Engineer: What surface does this nanobody cover on its target, a profilin-5-like protein from Centruroides?

The target sequence is MSWSQYVTRLTNIPVGQGKCIFAAFHNLSDGKCFAQEPSRSPNVSPEEIKCIKRGFNSPGILFTSGVTLKGLRFVYLTSIDNTILARKRNLGCVIIKCPKLHAVLIGIYSCNETVNNVFKQMAEIVESCNYPSI

The starting nanobody is EVQLQESGGGLVQAGGSLRLSCAASGRTSSILNVGWFRQAPGKEREFVAEIFWRNGSPYYADSVKGRFTISRDNAKNTVYLQMNSLKPEDTAVYYCAAGNLKTFSLDYWGQGTQVTVSS

This is the structural model for those sequences.
């Protein structure tokens, strides 16, 4: 399954079941996107990914800086291990580090979704990426 | 584990108010968030509002913004849903659910409380 197919799947989930309105994979080394949906939406910038990378290492800084995606500042909520959660008015985001890919998966969701369902859908994709079908 | 108990449901006229409570017990330090969901007869369960356990950050579905307020009493481990300007379409069984901090899954559910809004 291509990276593009993974992000397309997240945006095609039925509303209420964990649908993302935006999903993207970024390389952690250079911060560049290698798959996103919608493909014509603005990218999360490499500088924004650099800040996310620092946030995984030192979550406390996110309480003051927030999490910025596509120029939108989300208020930091919490993180554990490989996952950062943040919120902005009508939107939320889930950011999951994919250690074996040296990448992150970013999902942005609307107020009609729960973070819990969004995380579940994204975590299934991260697991598929780390442990391809055996 | 975590146990949740809803209360505060009932019958109210349109335009009225109710306050629902969701009391959490057990390993409450393992809670990520608490959400309210509702299910009307013949409809799928829908998200209403949530609050994050640690920082009290609230989040609302579009259909209830400006009318409902979710809050938490840290001392009582209880989450409240203040429902104002109630409409007949708010009639449903309301459930509270708690997300597990480790899995992020909505592992814990209350049994539900009926809210009926008469016209």
């Amino acid at each position: 399954m291509s990276w593009s197919q993974y992000v397309t799947r997240l945006t095609n989930i039925p509303v209420g079941q964990g649908k993302c309105i935006f999903a993207a994979f970024h390389n952690l080394s250079d911060g560049k996107c290698f798959a996103q949906e919608p493909s014509r939406s603005p990218n999360v910038s490499p500088e924004e990914i650099k800040c996310i990378k620092r946030g995984f290492n030192s979550p406390g800084i996110l309480f003051t800086s927030g999490v910025t995606l596509k120029g939108l500042r989300f208020v930091y909520l919490t993180s554990i291990d490989n996952t950062i959660l943040a919120r902005k008015r009508n939107l939320g985001c889930v950011i999951i580090k994919c250690p074996k890919l040296h990448a992150v998966l970013i999902g942005i969701y609307s107020c009609n979704e729960t973070v819990n369902n969004v995380f579940k859908q994204m975590a299934e994709i991260v697991e598929s990426c780390n442990y391809p079908s055996i | 584990e975590v146990q949740l108990q809803e209360s505060g449901g009932g019958l109210v006229q349109a335009g009225g108010s109710l306050r629902l409570s969701c009391a959490a017990s057990g390993r409450t330090s393992s809670i990520l968030n608490v959400g309210w969901f509702r299910q009307a007869p013949g409809k799928e369960r829908e998200f209403v509002a949530e609050i994050f356990w640690r920082n009290g950050s609230p989040y609302y579905a579009d259909s209830v913004k400006g009318r409902f307020t979710i809050s938490r009493d840290n001392a009582k481990n209880t989450v409240y849903l203040q429902m104002n300007s109630l409409k007949p379409e708010d009639t449903a069984v309301y459930y509270c659910a708690a997300g597990n901090l480790k899995t992020f899954s909505l592992d814990y559910w209350g049994q539900g409380t009926q809210v009926t809004v008469s016209s």

Analyst: It covers a patch where strands meet a helix. The target's strands present hydrophobic Leu77, Ile80 and Leu85 along with charged Arg87, and its helix contributes Val115, Asn116 and Phe119. The nanobody's CDR loops lie over these, while its framework reaches target loops around Asn90, Cys111 and Thr114. Numbering is sequential along each chain, not by an antibody scheme. The structures and binding outcomes are all computed, not measured, and reflect a model's prediction of each variant's interface. Each mutant is compared with the template, the best design so far.

Engineer: What does Phe52Val do in CDR2?

Analyst: It is expected to reduce affinity. In the template, the binder's Phe52 rests against target Leu77, Leu85 and Val115, bridging strands and helix. The mutant cannot be placed reliably on the target, so its contacts are unknown. Valine is still hydrophobic, but probably too short to span that patch.

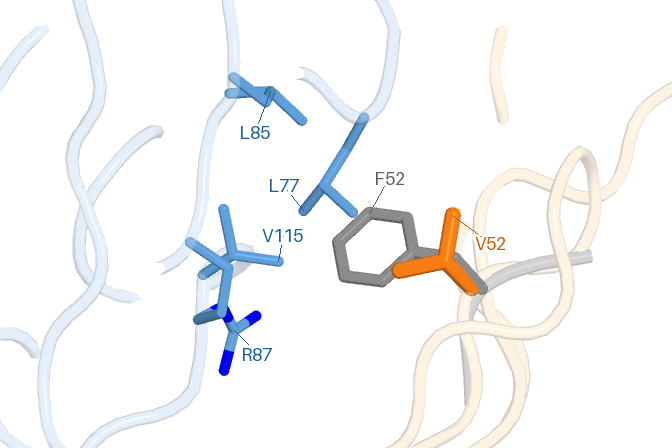
Phe52Val is overlaid on the template's pose, with the old side chain in gray, the new one in orange, and target Leu77, Leu85, Arg87 and Val115 in blue. Only one of the repeated predictions is pictured each time, with dashes for its possible hydrogen bonds; some don't hold up in repeat predictions, and the text doesn't count them.

Engineer: And Gly99Ile, in CDR3?

Analyst: That is a predicted loss. The binder's Gly99 only grazes target Asn116, and with isoleucine no dependable binding arrangement emerges. A branched side chain may crowd this spot or restrict a backbone shape that glycine allows.

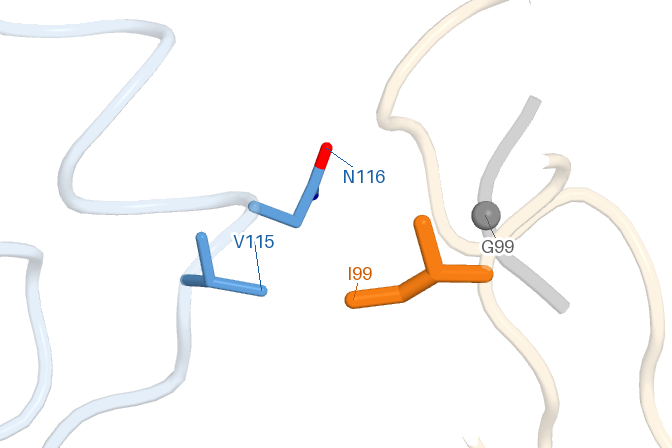
Gly99Ile is shown with target Val115 and Asn116.

Engineer: How does Leu101Phe fare in the same loop?

Analyst: It is predicted to be neutral. Leucine brushes target Ile80, and phenylalanine settles against it more fully. The added hydrophobic contact brings no evident advantage, so the template keeps leucine.

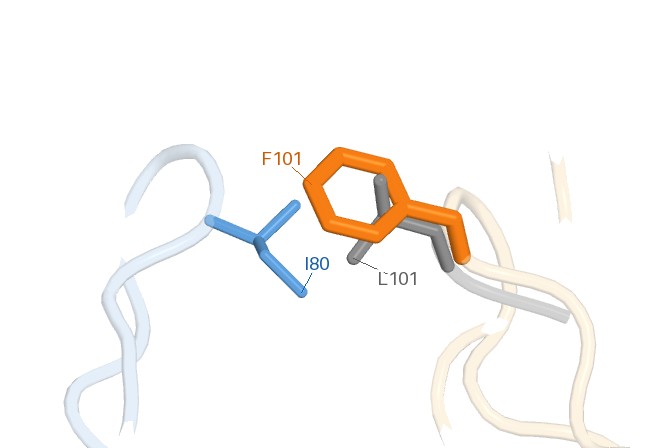
Leu101Phe appears beside target Ile80.

Engineer: What about a charge in CDR2, with Phe52Lys?

Analyst: Predicted binding is reduced. The ring that covers target Leu77, Leu85 and Val115 is gone, and the mutant's placement is uncertain. Lysine has length, but lacks a broad nonpolar face, and its charged tip would be costly to bury among those side chains.

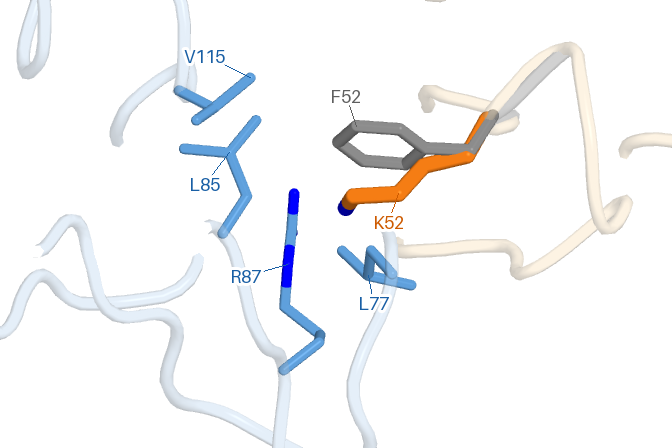
Phe52Lys is laid onto the template's pose near target Leu77, Leu85, Arg87 and Val115.

Engineer: And a small polar residue there, Phe52Ser?

Analyst: It is predicted to be deleterious, again without a trustworthy pose. Serine offers little to the target's hydrophobic patch. Since valine, lysine and serine all fall short, the likely common cause is loss of the large aromatic surface. Phe52 stays in the template.

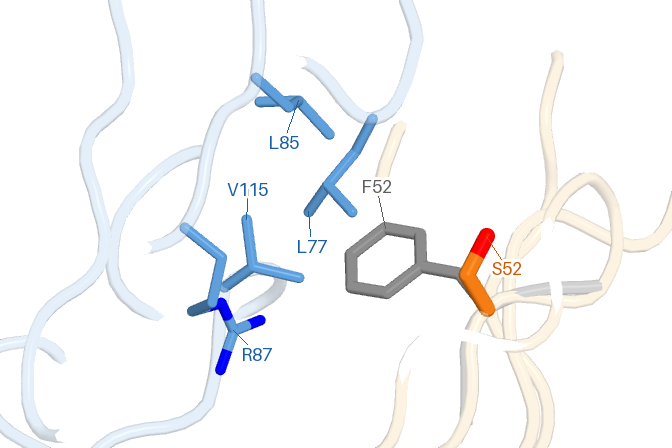
Phe52Ser is superimposed on the template's pose with target Leu77, Leu85, Arg87 and Val115.

Engineer: What happens with Asn33Tyr in CDR1?

Analyst: The mutation is predicted to be harmful. The binder's Asn33 hydrogen-bonds to Asn116 on the target helix. The mutant's contacts cannot be read with confidence, but the much larger tyrosine is unlikely to reproduce a close pairing of two small amides.

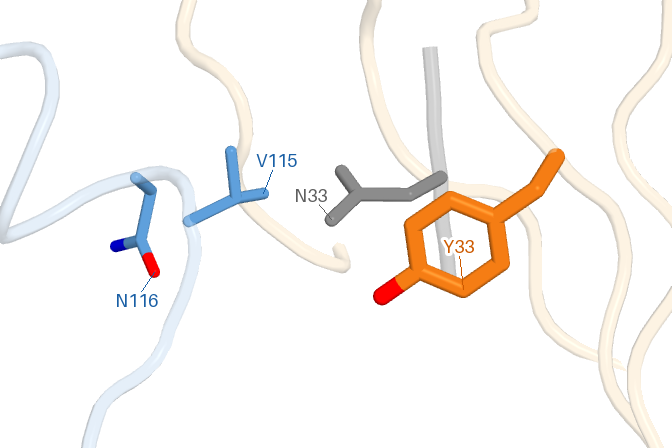
Asn33Tyr is drawn with target Val115 and Asn116.

Engineer: How about Leu106Val, in CDR3?

Analyst: It gives a predicted loss. The binder's Leu106 leans on target Asn116, whereas the valine mutant has no well-defined position on the target. Valine is shorter and branches closer to the backbone, so it may fail to reach the helix.

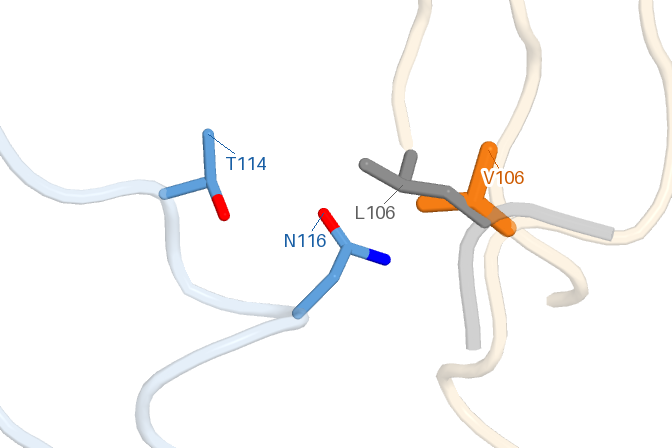
Leu106Val is shown near target Thr114 and Asn116.

Engineer: What does Leu32Tyr do in CDR1?

Analyst: Affinity is expected to fall. The binder's Leu32 lightly touches target Thr78, Leu85 and Asn116, and tyrosine yields no reliable complex. Light contact need not mean spare room: a long, rigid ring with a hydroxyl may fit poorly between the strands and helix.

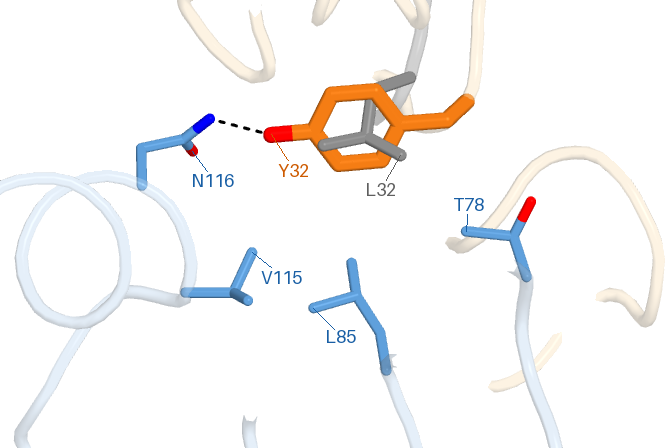
Leu32Tyr appears with target Thr78, Leu85, Val115 and Asn116.

Engineer: And Lys102Trp in CDR3?

Analyst: Predicted binding is essentially unchanged. Lysine has no consistent partner on the target, while tryptophan lies against target Ile80. As at binder position 101, extra aromatic contact with that residue seems to add little. The starting design remains the template.

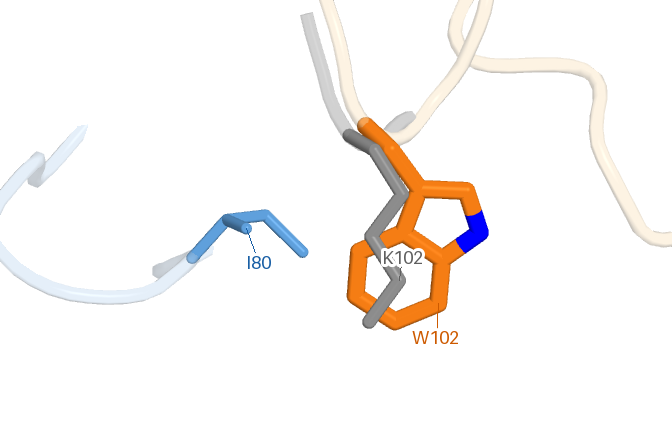
Lys102Trp is drawn beside target Ile80.

Engineer: What comes of Ser105Arg, also in CDR3?

Analyst: A large predicted gain. Serine only skims target Asn116, but arginine reaches Phe119 on the target helix and packs against it. Its long chain and flat, charged end both suit an aromatic neighbor.

Contacts change elsewhere too. Binder Phe47 meets target Glu113, binder Glu50 hydrogen-bonds to target Thr114, and binder Arg54 bonds to the backbone of target Leu77. Meanwhile, binder Tyr59 gives up its contact with target Leu91 and its hydrogen bonds to the target backbone at Asn90 and Ser110. The benefit may therefore reflect a wider resettling as well as the arginine's own contact. This mutant becomes the template.

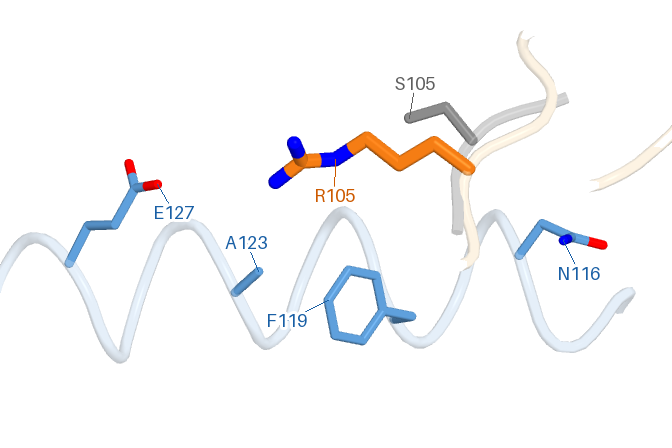
Ser105Arg is shown with target Asn116, Phe119, Ala123 and Glu127.

Engineer: On that template, what does Leu32Asp do in CDR1?

Analyst: It is expected to reduce affinity sharply. Binder Leu32 now sits against target Leu85, and with aspartate the complex is no longer confidently placed. A carboxylate would shed water there without an obvious partner. Together with the tyrosine result, this suggests the position needs a nonpolar side chain of moderate size.

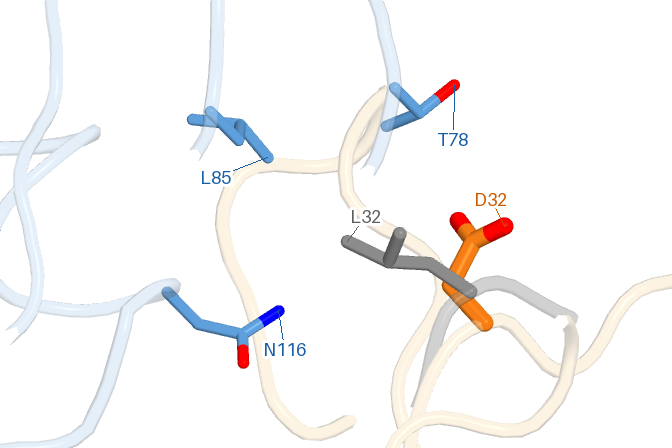
Leu32Asp appears near target Thr78, Leu85 and Asn116.

Engineer: How does Gly99Ser fare in CDR3?

Analyst: It is predicted to be strongly deleterious. Where glycine hardly meets target Asn116, serine forms a hydrogen bond to it. However, binder Asn33 loses its own bond to that residue, binder Phe47 leaves target Glu113, and binder Glu50 loses its bond to target Thr114. A new hydrogen bond can come at the expense of existing ones. With isoleucine also unfavorable, glycine's small size or flexibility probably matters, and it stays.

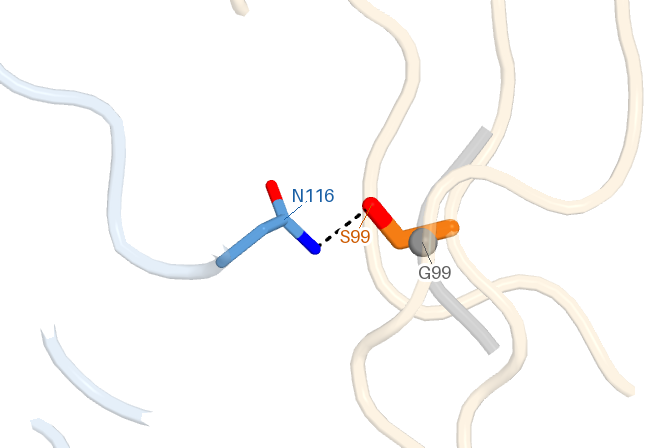
Gly99Ser is drawn with target Asn116.

Engineer: What about Arg54Ile in CDR2?

Analyst: Predicted binding is improved. Arginine's hydrogen bond to the backbone of target Leu77 gives way to a faint contact between isoleucine and that residue. Binder Lys102 also loses a contact that it makes with target Ile80 in the template. These changes don't explain the gain, though a nonpolar residue may be easier than a charged one to accommodate beside the hydrophobic patch. Ile54 joins Arg105 in the template.

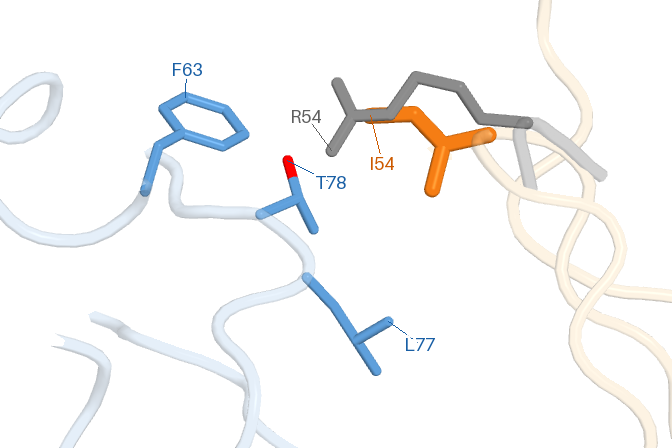
Arg54Ile is shown with target Phe63, Leu77 and Thr78.

Engineer: And Phe104Ile in CDR3?

Analyst: That is expected to enhance affinity. Phenylalanine nestles among target Thr78, Ile80, Thr83, Leu85 and Phe119, with its backbone hydrogen-bonded to target Asn116. Isoleucine retains all of this except the Thr78 contact, and binder Glu50 loses its bond to target Thr114. The smaller, branched side chain may fit more comfortably between strands and helix, although the contacts alone don't establish why. The mutation is carried into the template.

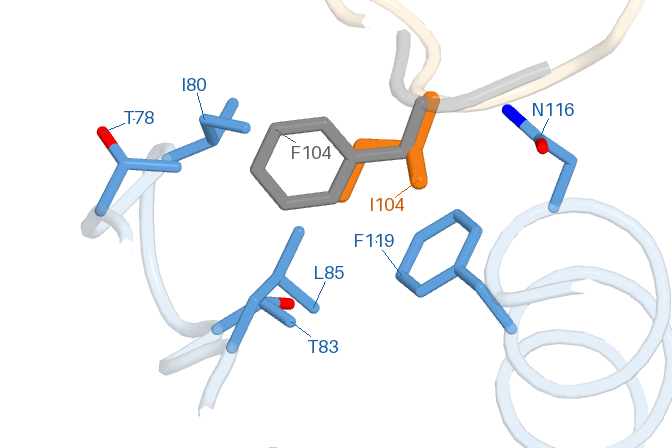
Phe104Ile appears among target Thr78, Ile80, Thr83, Leu85, Asn116 and Phe119.

Engineer: What does Tyr59Arg do in CDR2?

Analyst: It brings a large predicted loss. Tyrosine lies against target Arg87, and its replacement puts a positive charge close to that positive side chain. The new arginine does contact target Tyr109 and Cys111 and hydrogen-bonds to the backbone of target Ser110, but the nanobody shifts, and binder Lys65 loses contact with target Cys111. Charge repulsion plausibly outweighs the new interactions, so tyrosine stays.

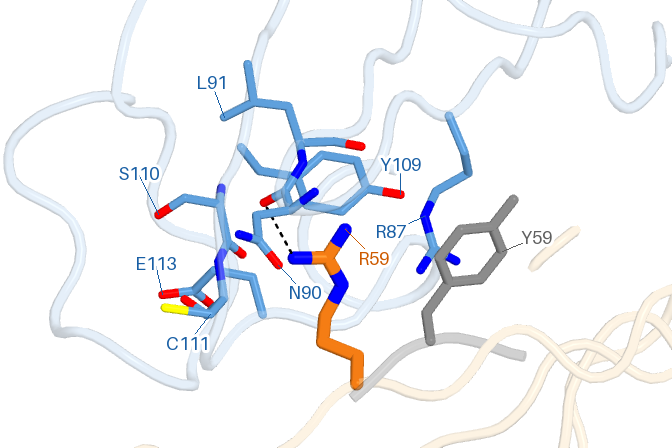
Tyr59Arg is shown with target residues including Arg87, Tyr109, Ser110 and Cys111.

Engineer: Which design comes out best overall?

Analyst: The one carrying Arg54Ile, Phe104Ile and Ser105Arg. Its predicted binding is greatly improved over the start, and its interface is modelled with confidence.

Its sequence is EVQLQESGGGLVQAGGSLRLSCAASGRTSSILNVGWFRQAPGKEREFVAEIFWINGSPYYADSVKGRFTISRDNAKNTVYLQMNSLKPEDTAVYYCAAGNLKTIRLDYWGQGTQVTVSS

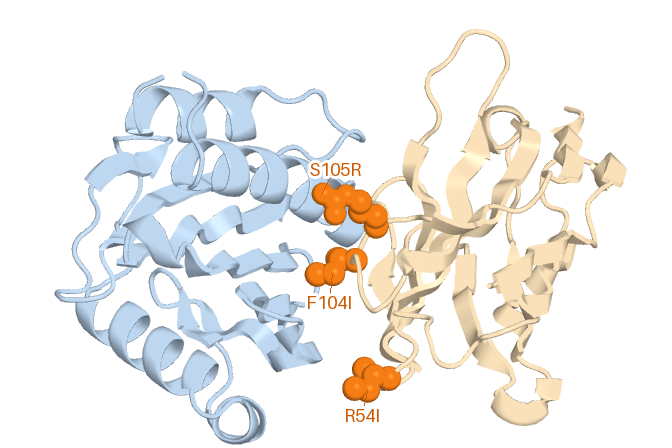
The whole final complex shows the target in pale blue and the binder in pale orange, with the side chains from Arg54Ile, Phe104Ile and Ser105Arg as orange spheres.

Engineer: So what does this target want from a binder?

Analyst: The predictions favor well-fitted hydrophobic cover across its strands and helix. That means phenylalanine at binder position 52 against target Leu77 and Val115, leucine at 32 against target Leu85, and isoleucine at 104 among target Ile80, Thr83, Leu85 and Phe119. They prefer isoleucine to arginine at 54, and strongly prefer arginine to serine at 105, although its packing with target Phe119 is not a clear feature of the final complex.

Around target Asn116, they favor keeping the binder's Asn33 as a hydrogen-bond partner, Leu106 for packing and Gly99 without a side chain. Target Arg87 is matched by a salt bridge from binder Glu50 and the ring of binder Tyr59. Framework residues Phe37, Phe47, Asp62 and Lys65 cover the target's loops, though no mutant tests them.

The predictions disfavor removing the ring at binder position 52, adding bulk at 32, 33 or 99, shortening 106, and placing a negative charge at 32 or a positive one at 59. Extra aromatic contact with target Ile80 from binder position 101 or 102 is predicted to be harmless, but offers no clear gain.